# Designing a minibinder against an MT-A70 family methyltransferase

The target is an MT-A70 family methyltransferase from Rhodospirillales.

Target sequence: MTLAPAVDLFGQPLPAAPVPRRKRPLAPPPPRVPGGYGCLLLDLPWQFALRSEEGEEKAPQAHYDCWTTEELATVWKEHLGIDWLTAPDCGAVFWATFPMLPDALEVIEAWGFAYSTGGSWFKQTKHGKAAFGPGYRLRTAAEPFLVATRGNPPLKARNVRNAIAAATRGHSRKPDQIYAVCEALFEGPYLEICARQAAPGWDAWGDEVGLFEWEE

Starting binder: GPIHLSPEEEEEMFRALALAIMNLAAARGRSLDASVQEDVTNEALEMYMEGKTIAEIKAWVEKFLDEYFQ

Computed backbone of the complex, before any changes:
Amino acid sequence: MTLAPAVDLFGQPLPAAPVPRRKRPLAPPPPRVPGGYGCLLLDLPWQFALRSEEGEEKAPQAHYDCWTTEELATVWKEHLGIDWLTAPDCGAVFWATFPMLPDALEVIEAWGFAYSTGGSWFKQTKHGKAAFGPGYRLRTAAEPFLVATRGNPPLKARNVRNAIAAATRGHSRKPDQIYAVCEALFEGPYLEICARQAAPGWDAWGDEVGLFEWEE
Amino acid sequence: GPIHLSPEEEEEMFRALALAIMNLAAARGRSLDASVQEDVTNEALEMYMEGKTIAEIKAWVEKFLDEYFQ
Repeated sequence: MTLAPAVDLFGQPLPAAPVPRRKRPLAPPPPRVPGGYGCLLLDLPWQFALRSEEGEEKAPQAHYDCWTTEELATVWKEHLGIDWLTAPDCGAVFWATFPMLPDALEVIEAWGFAYSTGGSWFKQTKHGKAAFGPGYRLRTAAEPFLVATRGNPPLKARNVRNAIAAATRGHSRKPDQIYAVCEALFEGPYLEICARQAAPGWDAWGDEVGLFEWEE
Repeated sequence: GPIHLSPEEEEEMFRALALAIMNLAAARGRSLDASVQEDVTNEALEMYMEGKTIAEIKAWVEKFLDEYFQ
């Protein structure tokens, strides 16, 4: 007989029973700017699902700061007031991961955006070499971003490439080049949802604004 | 020194690290979103494969969480 350890790899006790979900209240919705926002940039806090080889979830039950796809599609849409927050012609750029891509498309649709196209961040080391992250079928070196629209925002430029090559900076920090991509694609005003820094020319909403300092 | 893992062993270690990191976040009354959780777990796995001890990796994760959740 072999007894499974009652602790995780770090010596933390394994939960004996499901831990109730606990969510912090969302920050008050951003104020609507005159005419609404012309462009949103989003890196939504999806709940992580630790799956077994057979697809079963093996994660702790407590999800304090993260949200399911259904909650992002419904509760967040209502809380932010997406329909009145945005201008009638509005672009949006959604960061995603490849495993969560179907979920990201679901949220895009639920928020009334039409998926248009996407690009990728080619993740590099500080020495310019491709990142070599883990992954079951593919080793991670890229993250997608999805471009979507409401109404008919004007096409500003036809020379924007769908790839960003940039070094990782830790803490899942996204490359600042994305702001220039948004600005080349869509007219303002600009709002970053779940912002972790105060980017010049962008309004920021989220509980973590200021986590990162703006870099040149 | 560096540790060789089979693909199956890498997946098992990834899951073990992910669970342990999630538990440390939960002990702080918090959780990491999928993107951050995956990235931190990837970094922890790389540290392990480079030969860092579990204690060293835990300490690094704790520092990350303390800074991230300020």

All structures and binding changes here are computed predictions for each variant, not measurements.

## Helix 3 and the loop after helix 1

Q: The first candidate carries Y68K, near the end of the binder's helix 3. How does it compare with the starting design?

A: It ranks higher and becomes the incumbent, the design on which further substitutions are made. Y68 only grazes target H171 and R196, whereas K68 forms a salt bridge with target E208. That pairing appears to outweigh the cost of placing a positive charge near target R196. Contacts also appear elsewhere, including a hydrogen bond from binder R15 to the backbone of target S52.

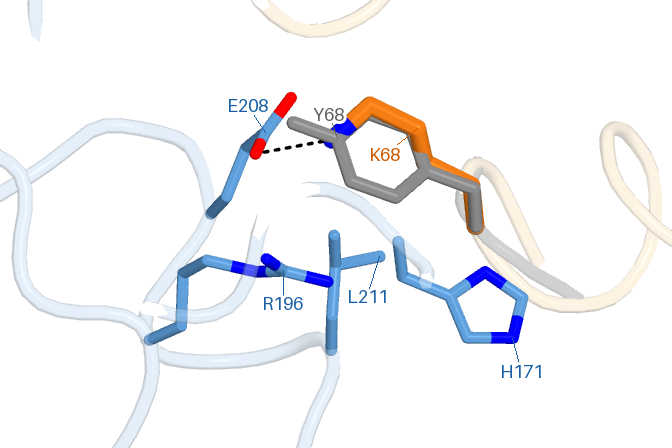
Y68K is shown with the old side chain in gray, the new one in orange, and target H171, R196, E208 and L211 in blue. Throughout, dashed lines are the polar contacts of just the one model drawn; the text counts only contacts that most of the models share.

Q: What does R30K, in the loop between binder helices 1 and 2, do to predicted binding?

A: It is predicted to diminish binding greatly, so R30 stays. The arginine rests against target R24 and D65 and forms a salt bridge with the latter. Lysine loses those contacts yet remains near the positive charge of target R24, and the backbone of neighboring binder S31 loses its hydrogen bond to target D65. Charge alone seems insufficient here, and arginine's reach and broad guanidinium group probably matter.

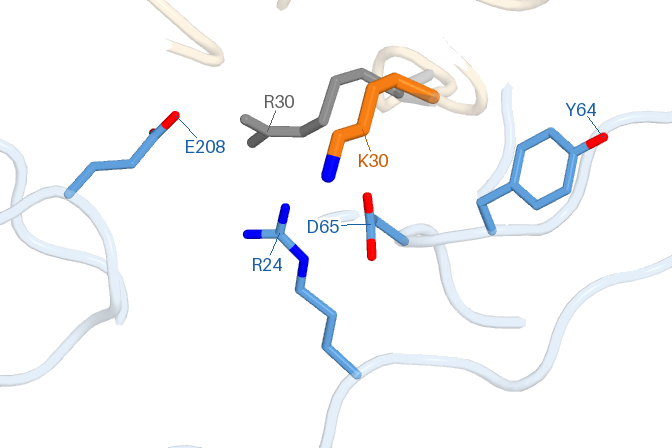
R30K is shown with target R24, Y64, D65 and E208.

## Along helix 1

Q: R15E reverses a charge on binder helix 1. Where does this candidate rank?

A: It ranks higher, and the incumbent now carries R15E/Y68K. R15 lies along target L50, S52 and E53, with a salt bridge to E53. E15 gives up that bridge but keeps the contact with target L50 and a hydrogen bond to the backbone of target R51. It also settles against R51 and hydrogen-bonds to the side chain of target S52, while binder E11 gains a salt bridge with R51. A more acidic surface plausibly suits this target arginine.

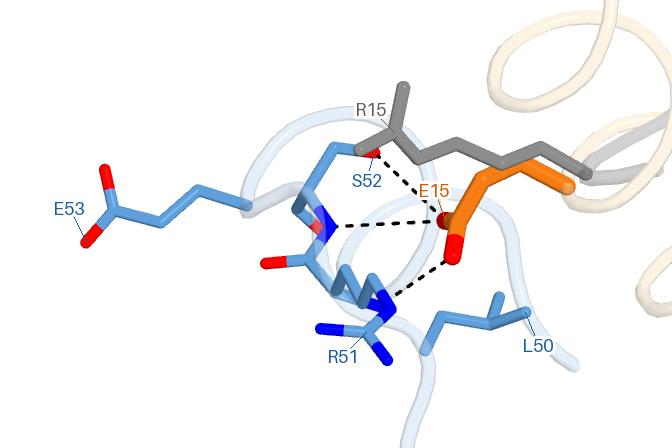
R15E is shown beside target L50, R51, S52 and E53.

Q: Farther along the same helix, N23D turns an amide into a carboxylate. What is the result?

A: The candidate is a far poorer predicted binder and is set aside. Binder N23 hydrogen-bonds to target D8 and touches target P60. With aspartate, the binder cannot be placed reliably, so there are no new contacts to read. A likely cause is that a hydrogen bond donor has become a negative charge facing another negative charge.

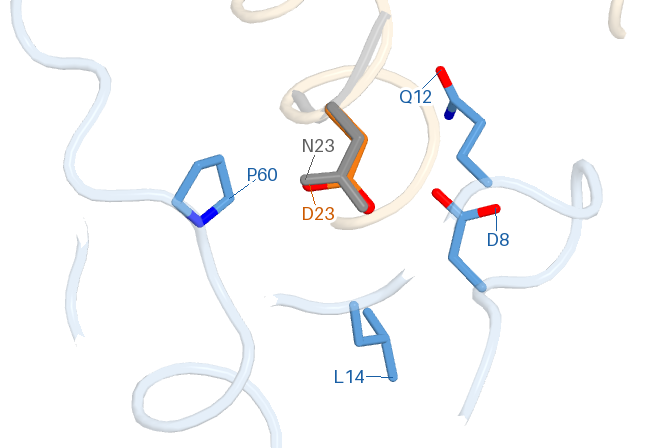
N23D is overlaid on the earlier design's pose, with target D8, Q12, L14 and P60.

Q: How does L17D, also on helix 1, fare against the incumbent?

A: It ranks far lower, and the leucine is kept. Binder L17 makes hydrophobic contact with target L9 and F10, while the variant yields no dependable model of the complex. Aspartate is shorter and costly to remove from water, which probably makes it a poor partner for these nonpolar side chains.

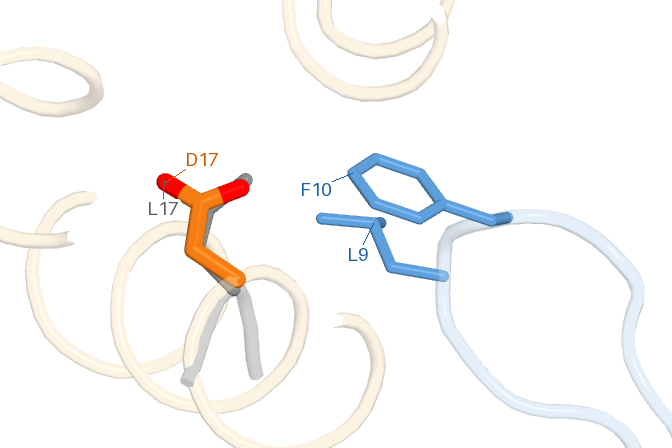
L17D is superimposed on the earlier design's pose, next to target L9 and F10.

Q: A20I puts a larger hydrophobic side chain on helix 1. Is it predicted to boost or diminish binding?

A: It is predicted to diminish binding sharply, so A20 remains. Both alanine and isoleucine touch target D8 and F10, but the hydrogen bond from this position's backbone to target Q12 disappears. Binder L17 also loses contact with target L9 and F10. The branched side chain seems to push this target segment away, a loss that a new contact between binder M22 and target A59 does not offset.

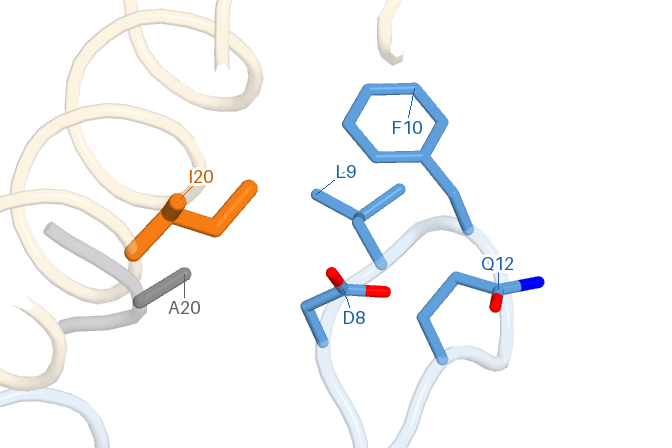
A20I is shown among target D8, L9, F10 and Q12.

## The loop and its flanking helices

Q: G29I adds a side chain to the binder loop after helix 1. How does the candidate do?

A: It is a much poorer predicted binder and is dropped. G29 makes only glancing contact with target R24 and Y64, and the variant's position on the target is uncertain, so contacts do not explain the result. Glycine may permit a backbone turn that positions binder R30 and S31.

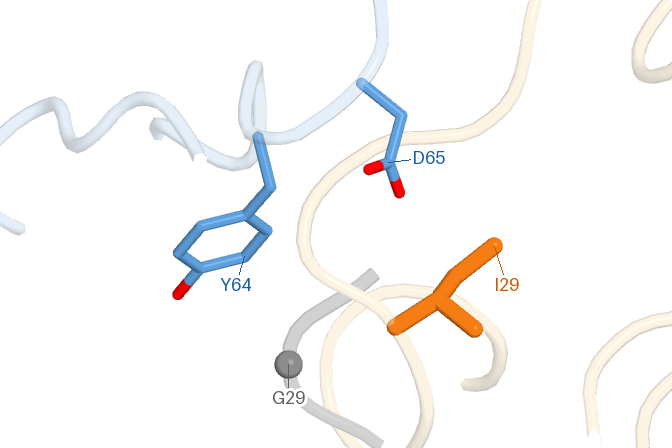
G29I is laid onto the earlier design's pose, near target Y64 and D65.

Q: Leucine branches farther from the backbone than isoleucine. What happens with G29L?

A: This candidate also ranks far below the incumbent, which keeps G29. Again, no trustworthy binding arrangement emerges. Since both isomers fare badly, branching next to the backbone is unlikely to be the whole problem. A need for glycine's flexibility or its small size would fit both results.

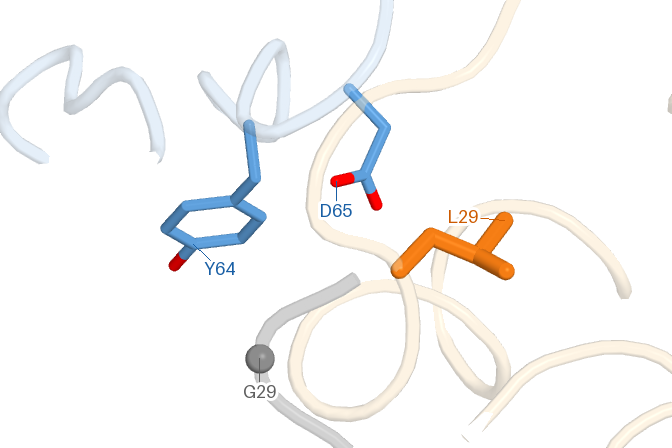
G29L is laid onto the earlier design's pose, near target Y64 and D65.

Q: E15Q/Q37L changes binder helices 1 and 2 together. How does the pair rank?

A: It ranks far lower, and neither substitution is kept. L37 touches target F48, as Q37 does. Q15 retains the hydrogen bond to the backbone of target R51 but loses the one to target S52, along with the contact with target L50. The salt bridge from binder E11 to target R51 also goes, as does the contact between binder A18 and target F48. These losses suggest that the charge at position 15 matters, but Q37L could contribute too.

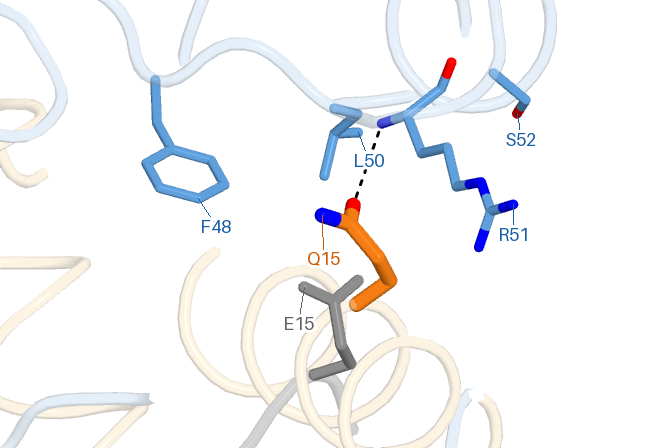
E15Q is shown with target F48, L50, R51 and S52.

Q: What is the predicted effect of L24T, toward the end of helix 1?

A: Binding is predicted to diminish greatly, and the incumbent stands. Binder L24 lies against target F10 and Q12, and the threonine variant has no well-defined placement. The shorter, more polar side chain probably leaves a gap in the hydrophobic cluster around target F10.

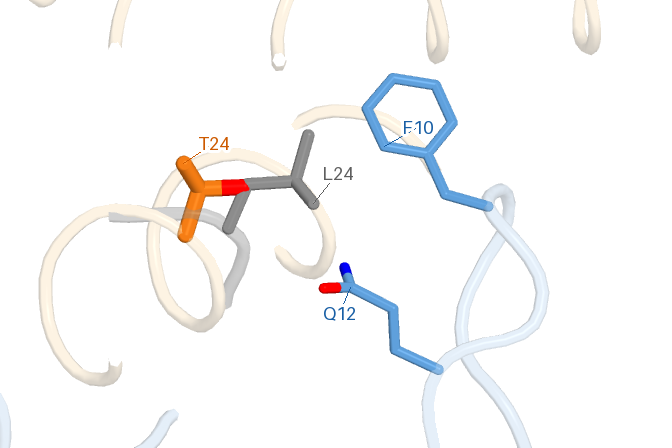
L24T is overlaid on the earlier design's pose, with target F10 and Q12.

Q: E11L/S31A replaces two polar binder residues, one on helix 1 and one in the loop. How does it compare?

A: It is a far poorer predicted binder, so both original residues stay. L11 loses the salt bridge that E11 makes with target R51 and scarcely reaches that residue. The hydroxyl of binder S31 hydrogen-bonds to the target backbone at A62, Y64 and D65. Alanine cannot do this, although it touches target Y64 and keeps its own backbone bond to target D65. Either loss could explain the drop, and this candidate does not separate them.

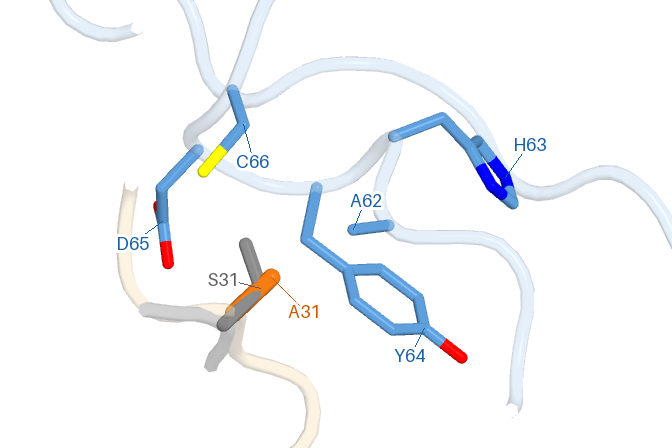
S31A is shown alongside target A62, H63, Y64, D65 and C66.

Q: A34S/N42D makes two substitutions on binder helix 2. What is the outcome?

A: The pair is predicted to boost binding, and both join R15E/Y68K in the incumbent. S34 preserves alanine's backbone-to-backbone hydrogen bond with target W46 and its packing against target W46 and F48. D42 still touches target P134 and adds a salt bridge with target R139, which loses its bridge to binder E10. The backbone of binder S35 also gains a hydrogen bond to target S172. The new charge pair is a plausible contributor, but neither substitution is tested alone.

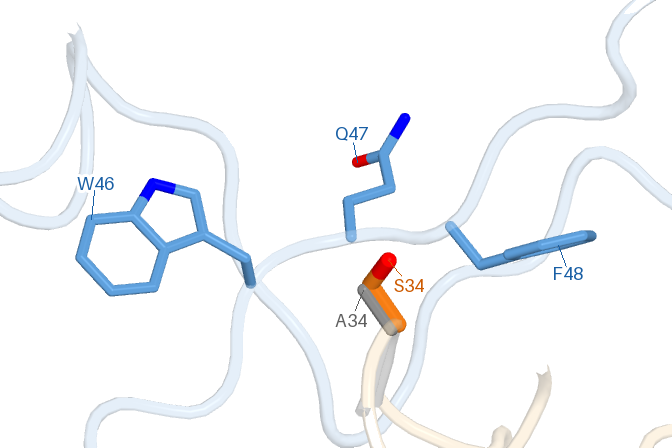
A34S is shown with target W46, Q47 and F48.

## Around target F10

Q: K58F places an aromatic ring on binder helix 3. Where does it rank?

A: It ranks much lower and is not carried forward. K58 both lies against target F10 and hydrogen-bonds to its backbone. The variant cannot be positioned with confidence. Phenylalanine has no side-chain donor to replace that bond, and its rigid ring may fit poorly where a flexible lysine sits.

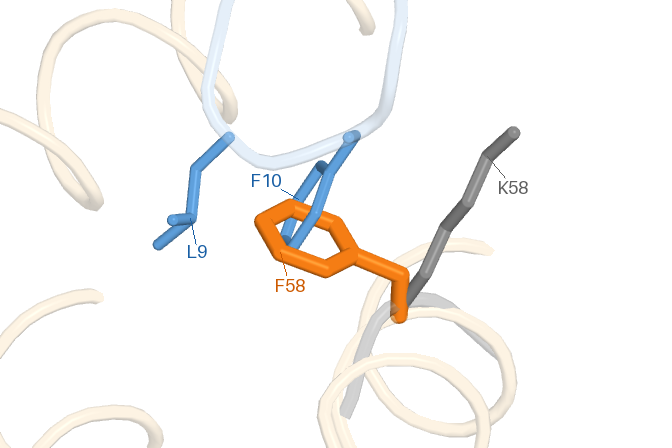
K58F is superimposed on the earlier design's pose, beside target L9 and F10.

Q: How does A20D/D42W, spanning binder helices 1 and 2, affect predicted binding?

A: It is predicted to diminish binding steeply, and the incumbent is unchanged. No reliable complex is modelled, so only the old contacts offer clues. D20 would bring a negative charge next to target D8 and the nonpolar target F10, while W42 would forfeit the salt bridge with target R139. Together with A20I, this fits a preference for a small residue at position 20, though the blame here cannot be divided.

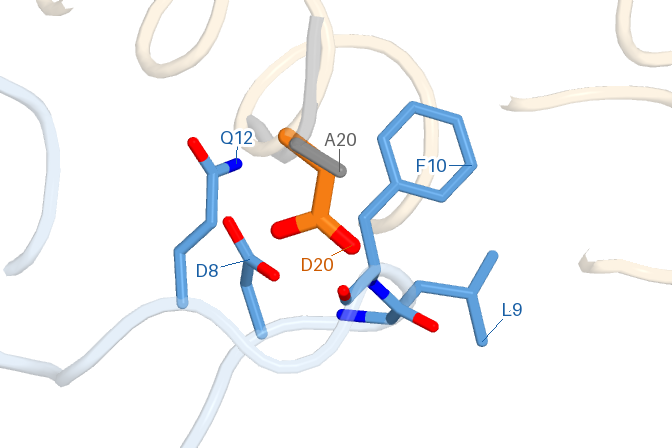
A20D is overlaid on the earlier design's pose, with target D8, L9, F10 and Q12.

Q: L24T now appears on the incumbent that includes A34S/N42D. How does it fare in this setting?

A: Once more it is a far poorer predicted binder, and L24 stays. Leucine still contacts target F10 and Q12, and threonine again leaves the binder's placement unresolved. The helix 2 substitutions apparently do not relieve the need for this hydrophobic packing.

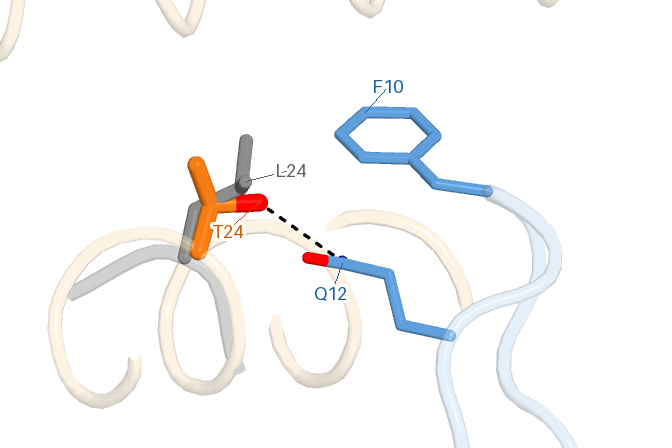
L24T is shown with target F10 and Q12.

## The whole interface

The best design carries R15E/A34S/N42D/Y68K. It ranks far higher than the starting design, and its interface is predicted with confidence.

Final binder: GPIHLSPEEEEEMFEALALAIMNLAAARGRSLDSSVQEDVTDEALEMYMEGKTIAEIKAWVEKFLDEKFQ

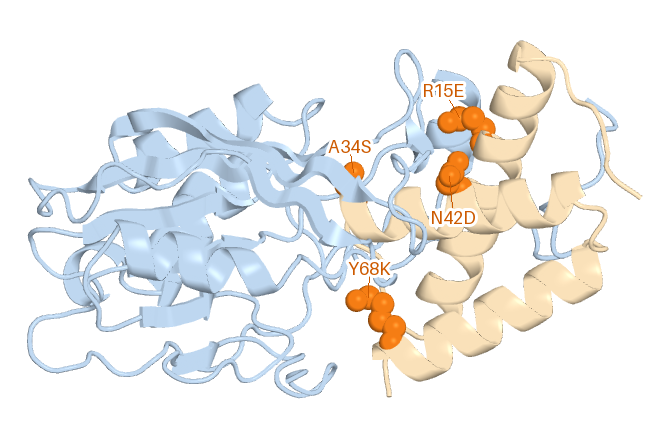
The final complex is shown with the target in pale blue, the binder in pale orange, and side chains that differ from the start as orange spheres.

The predictions favor a close hydrophobic fit around target F10, built from binder L17, A20, I21, L24, I54, I57 and V61. Position 20 does best small, and positions 17 and 24 as leucine. At the rim, binder N23 and K58 supply hydrogen bonds to target D8 and the backbone of target F10. A second patch gathers binder A18, M22, S34 and Q37 around target F48, though no candidate isolates its contribution.

In the binder loop, the favored residues are glycine at 29, arginine at 30 to pair with target D65, and probably serine at 31 to bond to the target backbone. Elsewhere, the predictions favor complementary charges: binder E11 and E15 near target R51, binder K68 near target E208 and, less certainly, binder D42 near target R139.

They disfavor bulky side chains at binder positions 20 and 29, aspartate at 17 or 23, threonine at 24 and phenylalanine at 58. Even a swap that preserves charge, such as R30K, is best avoided where the modelled contact appears to depend on the side chain's exact shape.